Target, a bacterial phage tail protein (the sequence may be one domain of it): MSVINRATAHYAAQERLIISVPEWGDESGPLMVHVFPMTMAEVNLMQKIASKKASNIEQAANIIVVKAKDESGKRIFSINDRDKLMQEADYRVVSRIAEKIEEHFFGDLDTHKGNSDATPSDATS
Starting binder, a nanobody: EVQLVESGGGLVQAGDSLRLSCTASGRIDFSYIVAWFRQAPGKEREFVSVISLLLGSTDYADSVRGRFSISADSAKNTVYLQMNSLKPEDTAVYYCAVGRRFLLKGAPREGEYDHWGQGTQVTVSS

This is the structural model for those sequences.
């Protein structure tokens, strides 16, 4: 097996985050949003769609359209859906999904940051 | 280990411009937010500006909004603060700081930042 195949196999074996979104479900149940590890292509795409001054909703919408996948790993939204998420979706639902994605990658920042504060002279390492 | 070095401070006259740089010795990538704080003599340190490296979003303290601009150059591992229309009340030591986060939320708190620079002095004479 080539090194590239081992690299993609390692990626495919990583745990995914699954978010239940009942508000956007249908008669078969809630929408289940799958979040996979970040790829370099996704970083590049997020940076291409970034804006100088993004509202909280625009920040959340950018994360969602890139990272929200179905069970097969296909994006649920297109990049063009950002405007509708910003203008026609409930802020609380959009923000909740984006925050869960962030917490998945970084954990609960408030809990971990409270004990790590140091003076600027002691902030090295 | 991430170390941050600020540069570009100095003595200027009111109305002048300066550009501060914050260069990291370790890699700071898309997973970081980068902020500028400042501390005037006898005052508490206050938030100035922040940028999300992944999302490109920015925010500013009301006292500097419209005059200061934050930007990033990932190729140089550097974040800039362009300070225009400087006033004597902008006199302070300016610090950059980094924390792991995508989203910018509410009033920034110092506890959200893991690493801090040593600071660079900006002095604005009337």
């Amino acid at each position: 097996m080539s090194v590239i195949n081992r690299a993609t196999a390692h990626y495919a074996a990583q745990e995914r985050l699954i978010i239940s979104v009942p508000e956007w479900g249908d008669e078969s149940g809630p929408l289940m949003v799958h979040v996979f590890p970040m790829t370099m292509a996704e970083v590049n795409l997020m940076q291409k769609i970034a804006s100088k001054k993004a509202s909280n909703i625009e920040q959340a919408a950018n994360i969602i359209v890139v990272k929200a996948k179905d069970e097969s790993g296909k994006r649920i939204f297109s990049i063009n859906d950002r405007d509708k998420l910003m203008q026609e979706a409930d802020y609380r639902v959009v923000s909740r999904i984006a925050e869960k994605i962030e917490e998945h990658f970084f954990g609960d920042l408030d809990t971990h940051k409270g004990n790590s504060d140091a003076t600027p002279s002691d902030a090295t390492s | 280990e991430v170390q941050l070095v600020e540069s570009g401070g100095g003595l200027v006259q009111a109305g002048d411009s300066l550009r501060l740089s914050c260069t990291a010795s370790g890699r700071i990538d898309f997973s970081y937010i980068v902020a500028w704080f400042r501390q005037a003599p006898g005052k508490e340190r206050e938030f100035v500006s922040v940028i999300s490296l992944l999302l490109g979003s920015t925010d500013y303290a009301d006292s500097v909004r419209g005059r200061f601009s934050i930007s990033a150059d990932s190729a140089k591992n550097t974040v800039y603060l362009q300070m225009n229309s400087l006033k004597p009340e902008d006199t302070a030591v300016y610090y950059c700081a980094v924390g792991r986060r995508f989203l910018l939320k509410g009033a920034p708190r110092e506890g959200e930042y893991d690493h801090w620079g040593q600071g660079t002095q900006v002095t604005v004479s009337s």

The nanobody is numbered sequentially along the chain shown, not by an antibody scheme. All structures and binding effects described here are computed predictions; none has been measured.

The target's site is mostly helical. Met40, Val43, Met46 and Gln47 line one stretch, Gln59 and Ile63 another, and Glu99, Glu102, Phe105 and Phe106 a third, with Met38 and Ala50 to Lys52 in nearby loops. It is a greasy surface with acidic residues along one side. In the starting model, the binder's CDR2 lays Leu54 on Val43 and Met46, and Leu55 on Gln59 and Ile63. Its CDR3 places Phe102 among Met38, Ile63, Glu102, Phe105 and Phe106, while Lys105 forms salt bridges with Glu99 and Glu102. Each mutant below is compared with the working design, the best one so far.

What happens when Leu54 to Ser shortens a side chain in the middle of CDR2?
Prediction: the mutant ranks lower, and the working design stays as it is. Leu54 packs against the target's Val43 and Met46; with Ser54 the model no longer places the residue reliably. A likely reason is that serine is too small and polar to replace leucine on this greasy patch.

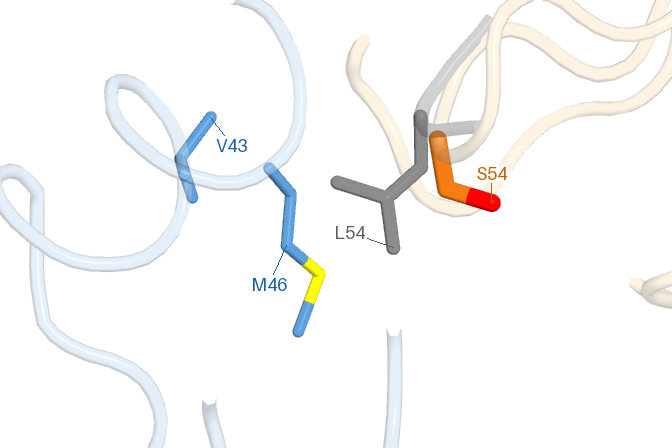
Leu54 to Ser laid onto the earlier design's pose, old side chain gray, new one orange, and target residues Val43 and Met46 blue. These views use one predicted model apiece and draw its polar contacts as dashes; the description keeps to bonds found in a majority of the models.

Can Gly56 to Lys, also in CDR2, make use of the neighboring target loop?
Prediction: the mutant scores level with the working design, which is kept. Gly56 only grazes the target's Ala50, Ser51 and Lys52, whereas Lys56 packs against Gln47 and Ala50. The contacts don't explain why this extra packing brings no gain.

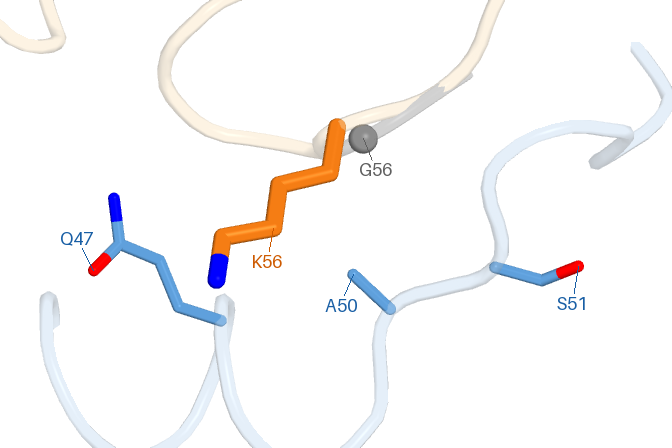
Gly56 to Lys beside target residues Gln47, Ala50 and Ser51.

What does Glu112 to Leu do near the end of CDR3?
Prediction: the modelled interface improves, and Leu112 is carried forward. Glu112 has no lasting contact with the target, while Leu112 rests on the target's Leu109, a greasy match that may help. The pose also shifts: binder Arg101 now packs on Glu102, but Leu104 loses its packing on Gln59 and Lys105 its salt bridge with Glu102.

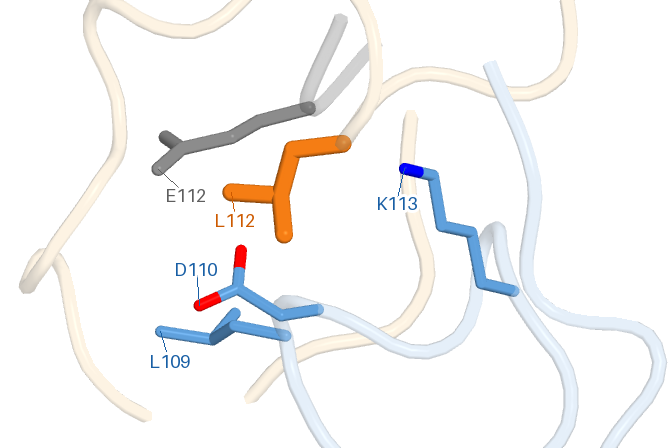
Glu112 to Leu near target residues Leu109, Asp110 and Lys113.

How does CDR1 take Ser31 to Pro?
Prediction: binding is predicted to weaken greatly, so Ser31 stays. Serine packs on the target's Phe106; the model finds no dependable position for Pro31. Proline's rigid ring may restrict the loop, though the contacts cannot confirm it.

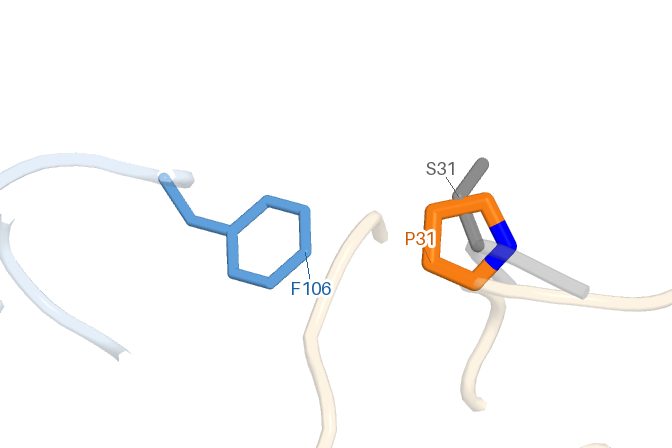
Ser31 to Pro facing target residue Phe106.

Back at position 56, what does Gly56 to Leu do?
Prediction: this is a far better predicted binder, and Leu56 joins Leu112 in the working design. Where glycine merely brushed the target loop, Leu56 packs on Gln47, perhaps helped by its greasy bulk. Around it, binder Leu103 gains Ala98 and Leu104 regains Gln59. The Ser57 side chain trades a hydrogen bond with Gln59 for one to the backbone of Ser51, while Arg101 and Leu112 both let go of the target's Leu109.

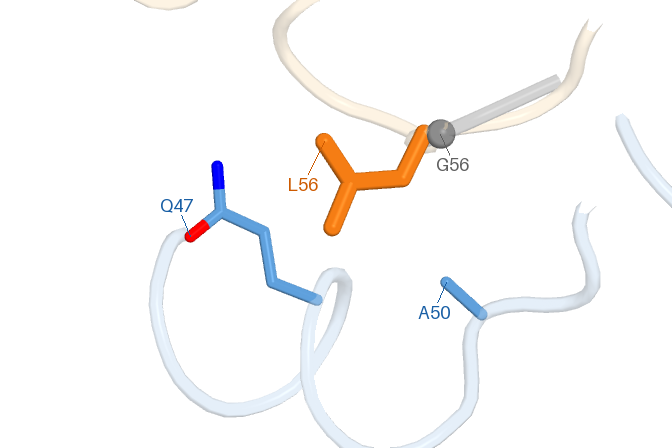
Gly56 to Leu beside target residues Gln47 and Ala50.

Can an aromatic ring replace a charge in CDR3, with Arg101 to Tyr?
Prediction: the mutant scores far below the working design, and Arg101 is retained. Arginine packs on the target's Glu102 and forms a salt bridge with it; Tyr101 has no trustworthy placement. Tyrosine carries no positive charge to pair with the glutamate, which probably matters here.

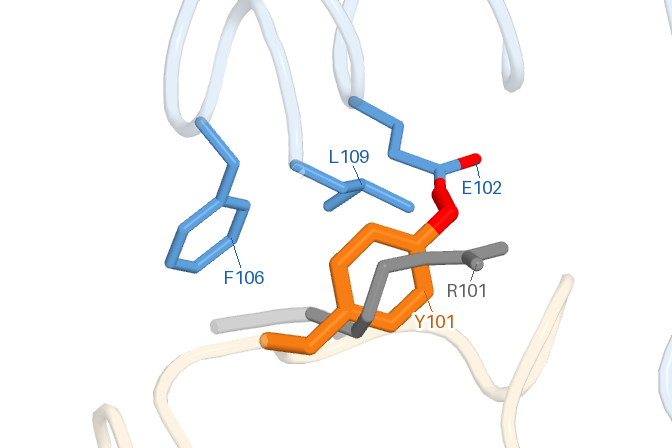
Arg101 to Tyr near target residues Glu102, Phe106 and Leu109.

What if Leu55 to Arg in CDR2 and Leu103 to Phe in CDR3 are made together?
Prediction: the modelled interface deteriorates severely, and both leucines remain. They share the target's Gln59 and Ile63, and Leu103 also reaches Ala98 and Glu102, with a backbone hydrogen bond to Glu102. Neither new residue is placed with confidence. A charge on this greasy patch may be costly, but the pair doesn't show which substitution does the harm.

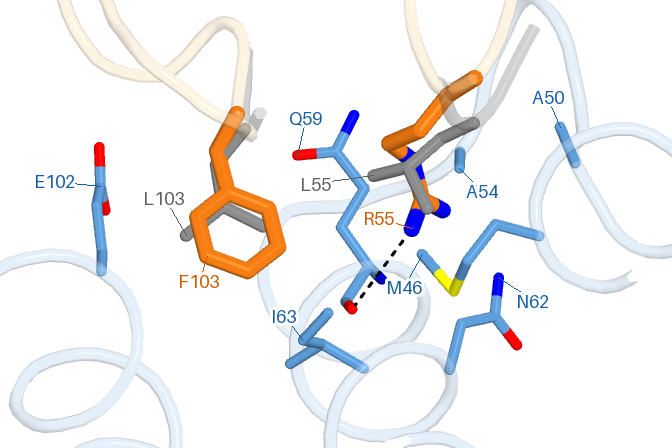
Leu55 to Arg and Leu103 to Phe, with target residues including Gln59, Ile63 and Glu102.

Is a gentler change, Leu103 to Ile alone, tolerated?
Prediction: it is a poorer predicted binder, so Leu103 stays. Ile103 keeps its packing on Gln59, Ile63 and Glu102 and its backbone hydrogen bond to Glu102, but loses Ala98. The pose shifts, and Arg101 no longer packs on Glu102. Isoleucine is just as greasy, so its different shape may be the problem.

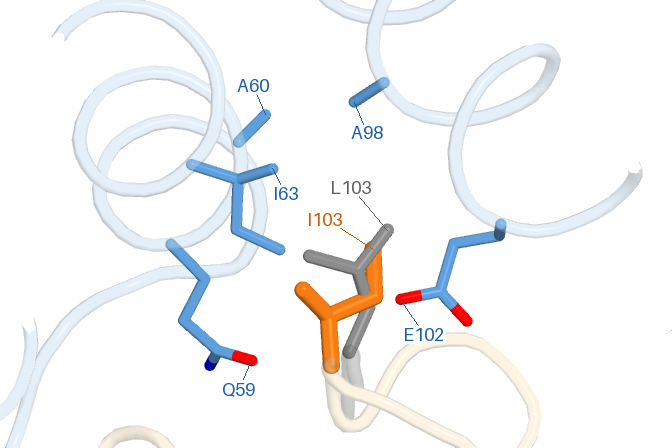
Leu103 to Ile among target residues Gln59, Ala60, Ile63, Ala98 and Glu102.

What do Ser57 to Ala in CDR2 and Pro108 to Gly in CDR3 do together?
Prediction: the mutant ranks higher, and both substitutions are carried forward. Ala57 keeps the packing on Gln59 but gives up the serine side chain's hydrogen bond to the backbone of Ser51. Pro108 has no lasting contact, and Gly108 only skims Thr124. The pose shifts and Leu103 adds packing on Glu99. The contacts don't reveal which change helps.

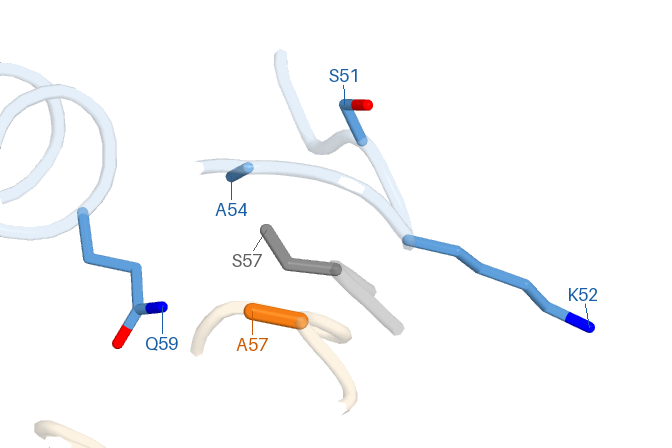
Ser57 to Ala near target residues Ser51, Lys52, Ala54 and Gln59.

How does position 54 respond to Leu54 to Pro?
Prediction: binding is predicted to weaken sharply, and Leu54 is kept. The leucine's packing on Val43 and Met46 has no reliable counterpart in the mutant. Proline is greasy too, so its rigidity or smaller reach may be at fault.

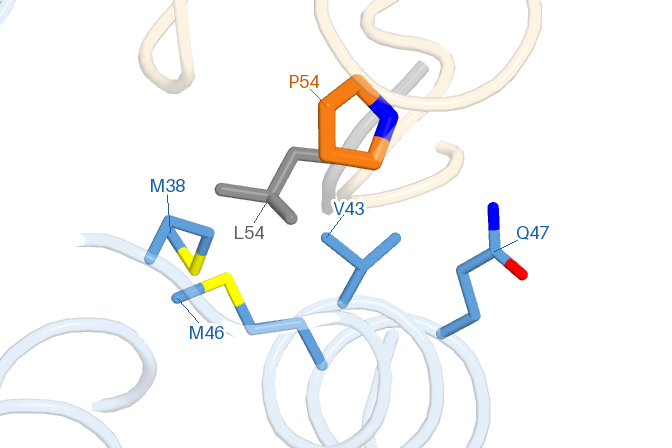
Leu54 to Pro near target residues Met38, Val43, Met46 and Gln47.

Does CDR1 need the side chain that Ser31 to Gly removes?
Prediction: there is no real difference in rank, and the working design keeps Ser31. Serine packs on the target's Phe106, while Gly31 makes only slight contact with it and the pose shifts. The small side chain seems to contribute little.

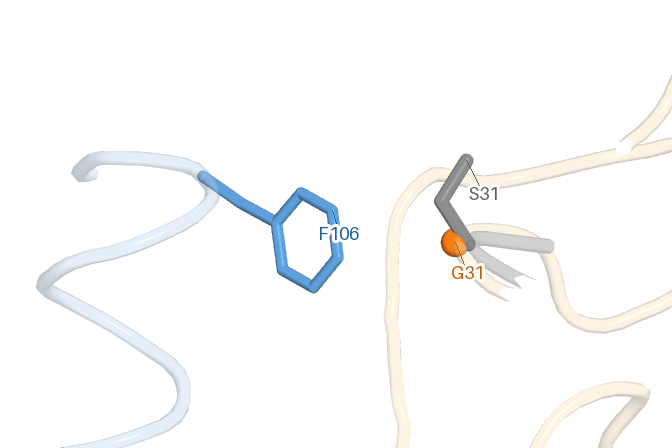
Ser31 to Gly facing target residue Phe106.

Can Leu56 to Arg in CDR2 be combined with Arg101 to Lys in CDR3?
Prediction: the mutant holds level with the working design, which is left unchanged. Arg56 packs on Gln47 and Ala50, as Leu56 does. Lys101 keeps the salt bridge with Glu102 but not the packing, while Phe30 and Ser31 gain contact with the target's Phe105. Retaining the positive charge at 101 may help the pair hold its rank.

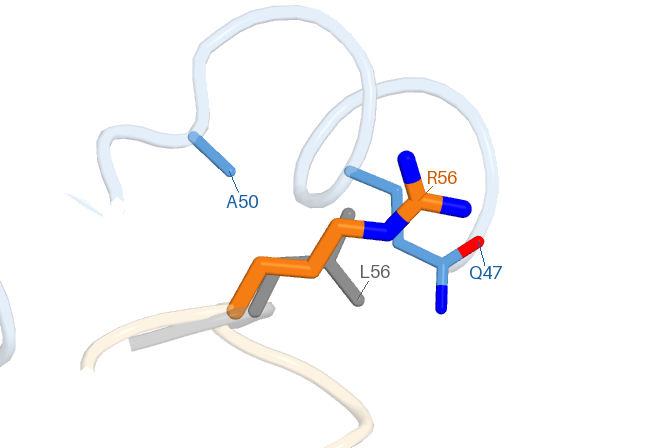
Leu56 to Arg beside target residues Gln47 and Ala50.

What about Leu54 to Ile in CDR2 with Arg101 to Glu in CDR3?
Prediction: the pair scores far below the working design, and neither substitution is kept. Leu54's packing on Val43 and Met46 and Arg101's salt bridge with Glu102 both lack a dependable replacement. Glu101 would bring a negative charge towards a negative residue, a likely penalty, although the share due to Ile54 is unknown.

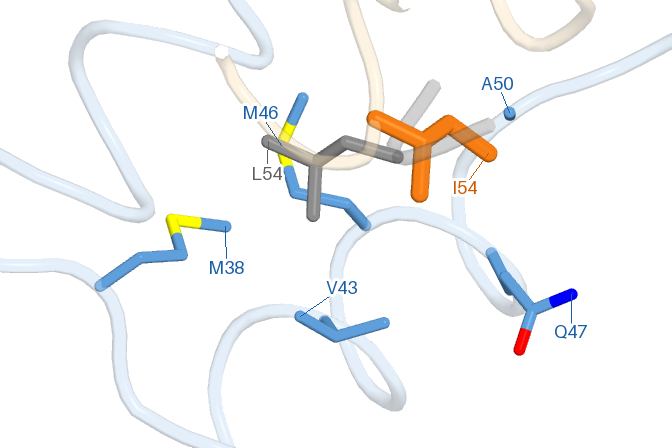
Leu54 to Ile near target residues Met38, Val43, Met46, Gln47 and Ala50.

Does Gly106 to Arg find a partner from its place in CDR3?
Prediction: the modelled interface is about as good as before, so Gly106 stays. The glycine has no lasting contact, and Arg106 just grazes the target's Ser121. Elsewhere, Thr58 gains packing on Lys52. With so little new contact at 106, an unchanged rank is unsurprising.

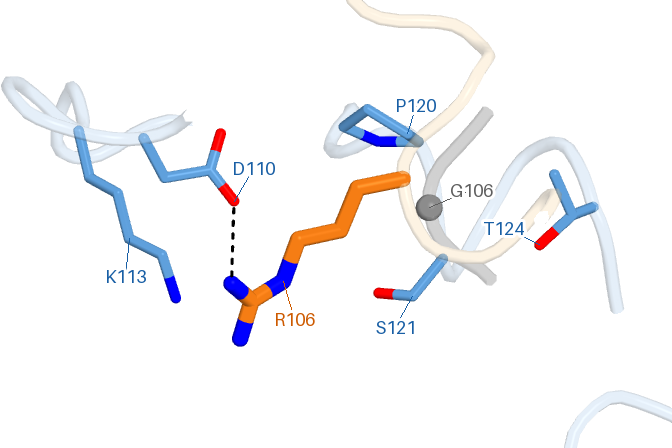
Gly106 to Arg near target residues Asp110, Lys113, Pro120, Ser121 and Thr124.

Would an amide serve at position 54, through Leu54 to Asn?
Prediction: it is a far poorer predicted binder, and Leu54 remains. The leucine sits on Val43 and Met46, but the model cannot settle Asn54 there. Asparagine's polarity is a plausible mismatch for those greasy neighbors.

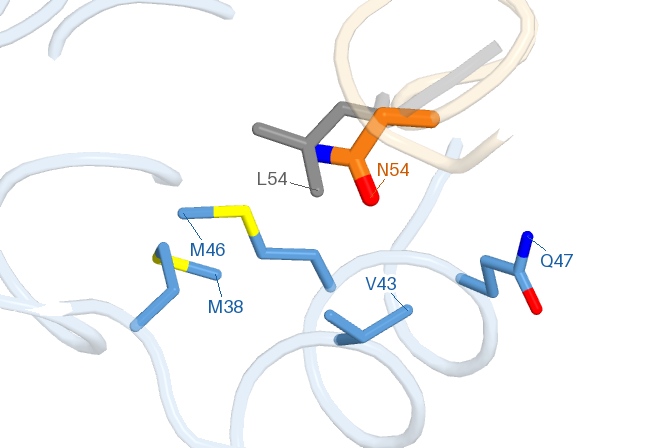
Leu54 to Asn near target residues Met38, Val43, Met46 and Gln47.

What follows from Ala57 to Thr in CDR2 together with Phe102 to Leu in CDR3?
Prediction: the mutant ranks much lower, and the working design keeps Ala57 and Phe102. Ala57 packs on Gln59. Phe102 touches Met38, Ile63, Glu102, Phe105 and Phe106, and its backbone hydrogen-bonds to Glu102. Neither replacement has a confident position. Losing the aromatic ring may hurt, but the two effects cannot be separated.

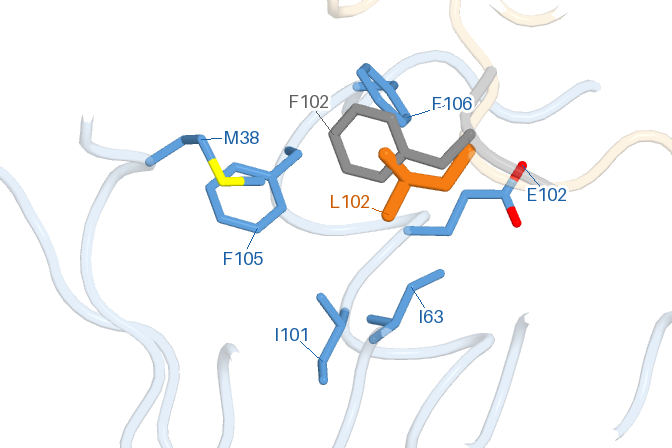
Phe102 to Leu among target residues including Met38, Ile63, Glu102, Phe105 and Phe106.

Can CDR2 and CDR3 accept Leu53 to Arg with Arg109 to Lys?
Prediction: binding is predicted to weaken greatly, so both original residues stay. The backbone hydrogen bond from position 53 to Gln47 survives, and position 109 has no lasting contact before or after. But the pose shifts: Phe30 leaves Met38 and Thr58 loses its hydrogen bonds with Lys52. New contacts from Ser31, Tyr32 and Arg100 to Phe105 or Phe106 don't make up for this, and the cause remains unclear.

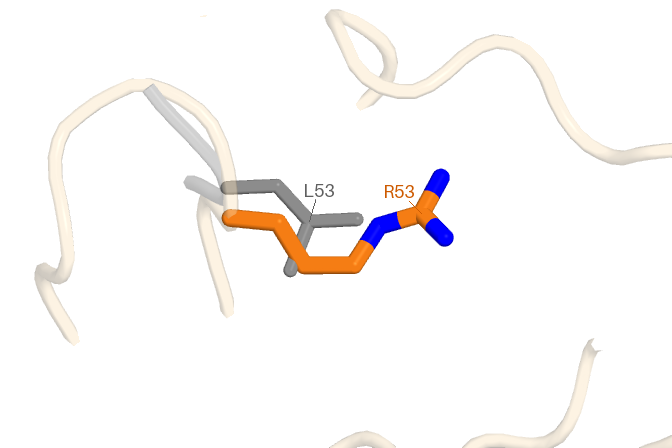
Leu53 to Arg, with no target residue close enough to be drawn.

What do Thr58 to Arg in CDR2 and Arg101 to His in CDR3 do as a pair?
Prediction: the mutant falls far below the working design, which keeps Thr58 and Arg101. Thr58 hydrogen-bonds to the backbone of Lys52 through both its backbone and its side chain, and Arg101 pairs with Glu102. Neither new residue is placed reliably. Histidine is a weaker source of positive charge than arginine, but Arg58 may be equally to blame.

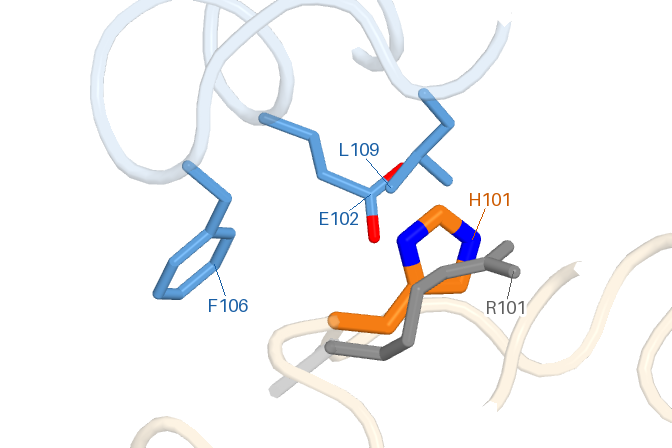
Arg101 to His near target residues Glu102, Phe106 and Leu109.

The best design overall therefore carries Gly56 to Leu, Ser57 to Ala, Pro108 to Gly and Glu112 to Leu, and it ranks far above the starting nanobody: EVQLVESGGGLVQAGDSLRLSCTASGRIDFSYIVAWFRQAPGKEREFVSVISLLLLATDYADSVRGRFSISADSAKNTVYLQMNSLKPEDTAVYYCAVGRRFLLKGAGREGLYDHWGQGTQVTVSS

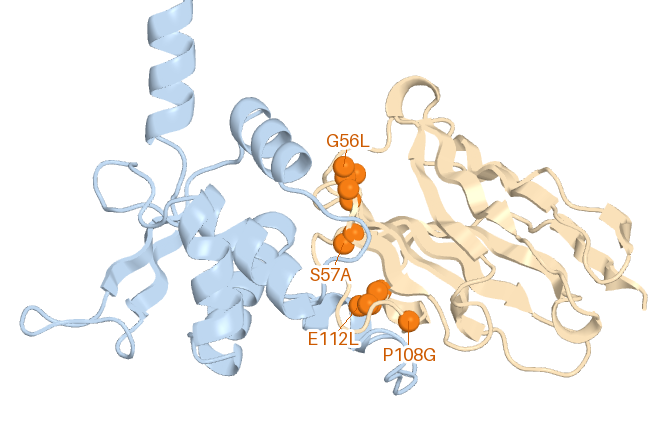
The whole complex, target pale blue and binder pale orange, with the side chains that differ from the start as orange spheres.

What does this target want from a binder? The predictions favor leucine at 54, on Val43 and Met46: serine, proline and asparagine all rank lower there, as does isoleucine in a pair. Leucine is also favored at 103, against Gln59, Ile63 and the third helix. Leu55 and Phe102 appear to suit their greasy surroundings, though each was tested only alongside another change.

Position 101 favors a positive charge facing Glu102. Tyrosine alone is far worse, glutamate and histidine fail in pairs, and lysine holds level in one. Lys105 offers a second positive charge, to Glu99, but was never varied. At 56, leucine gives a large predicted gain over glycine; lysine gave none in the starting design, while arginine, paired with Lys101, matches leucine.

Position 31 accepts serine or glycine, but not proline. Leucine is preferred to glutamate at 112, and Gly106 can become arginine without gain or loss. Ala57 and Gly108 help as a pair, with the credit unresolved. Changes at 53 and 58 came only in pairs that fared badly, so keeping Leu53 and Thr58 is the cautious choice. Above all, the predictions advise against polar replacements at 54 and against losing the positive charge at 101.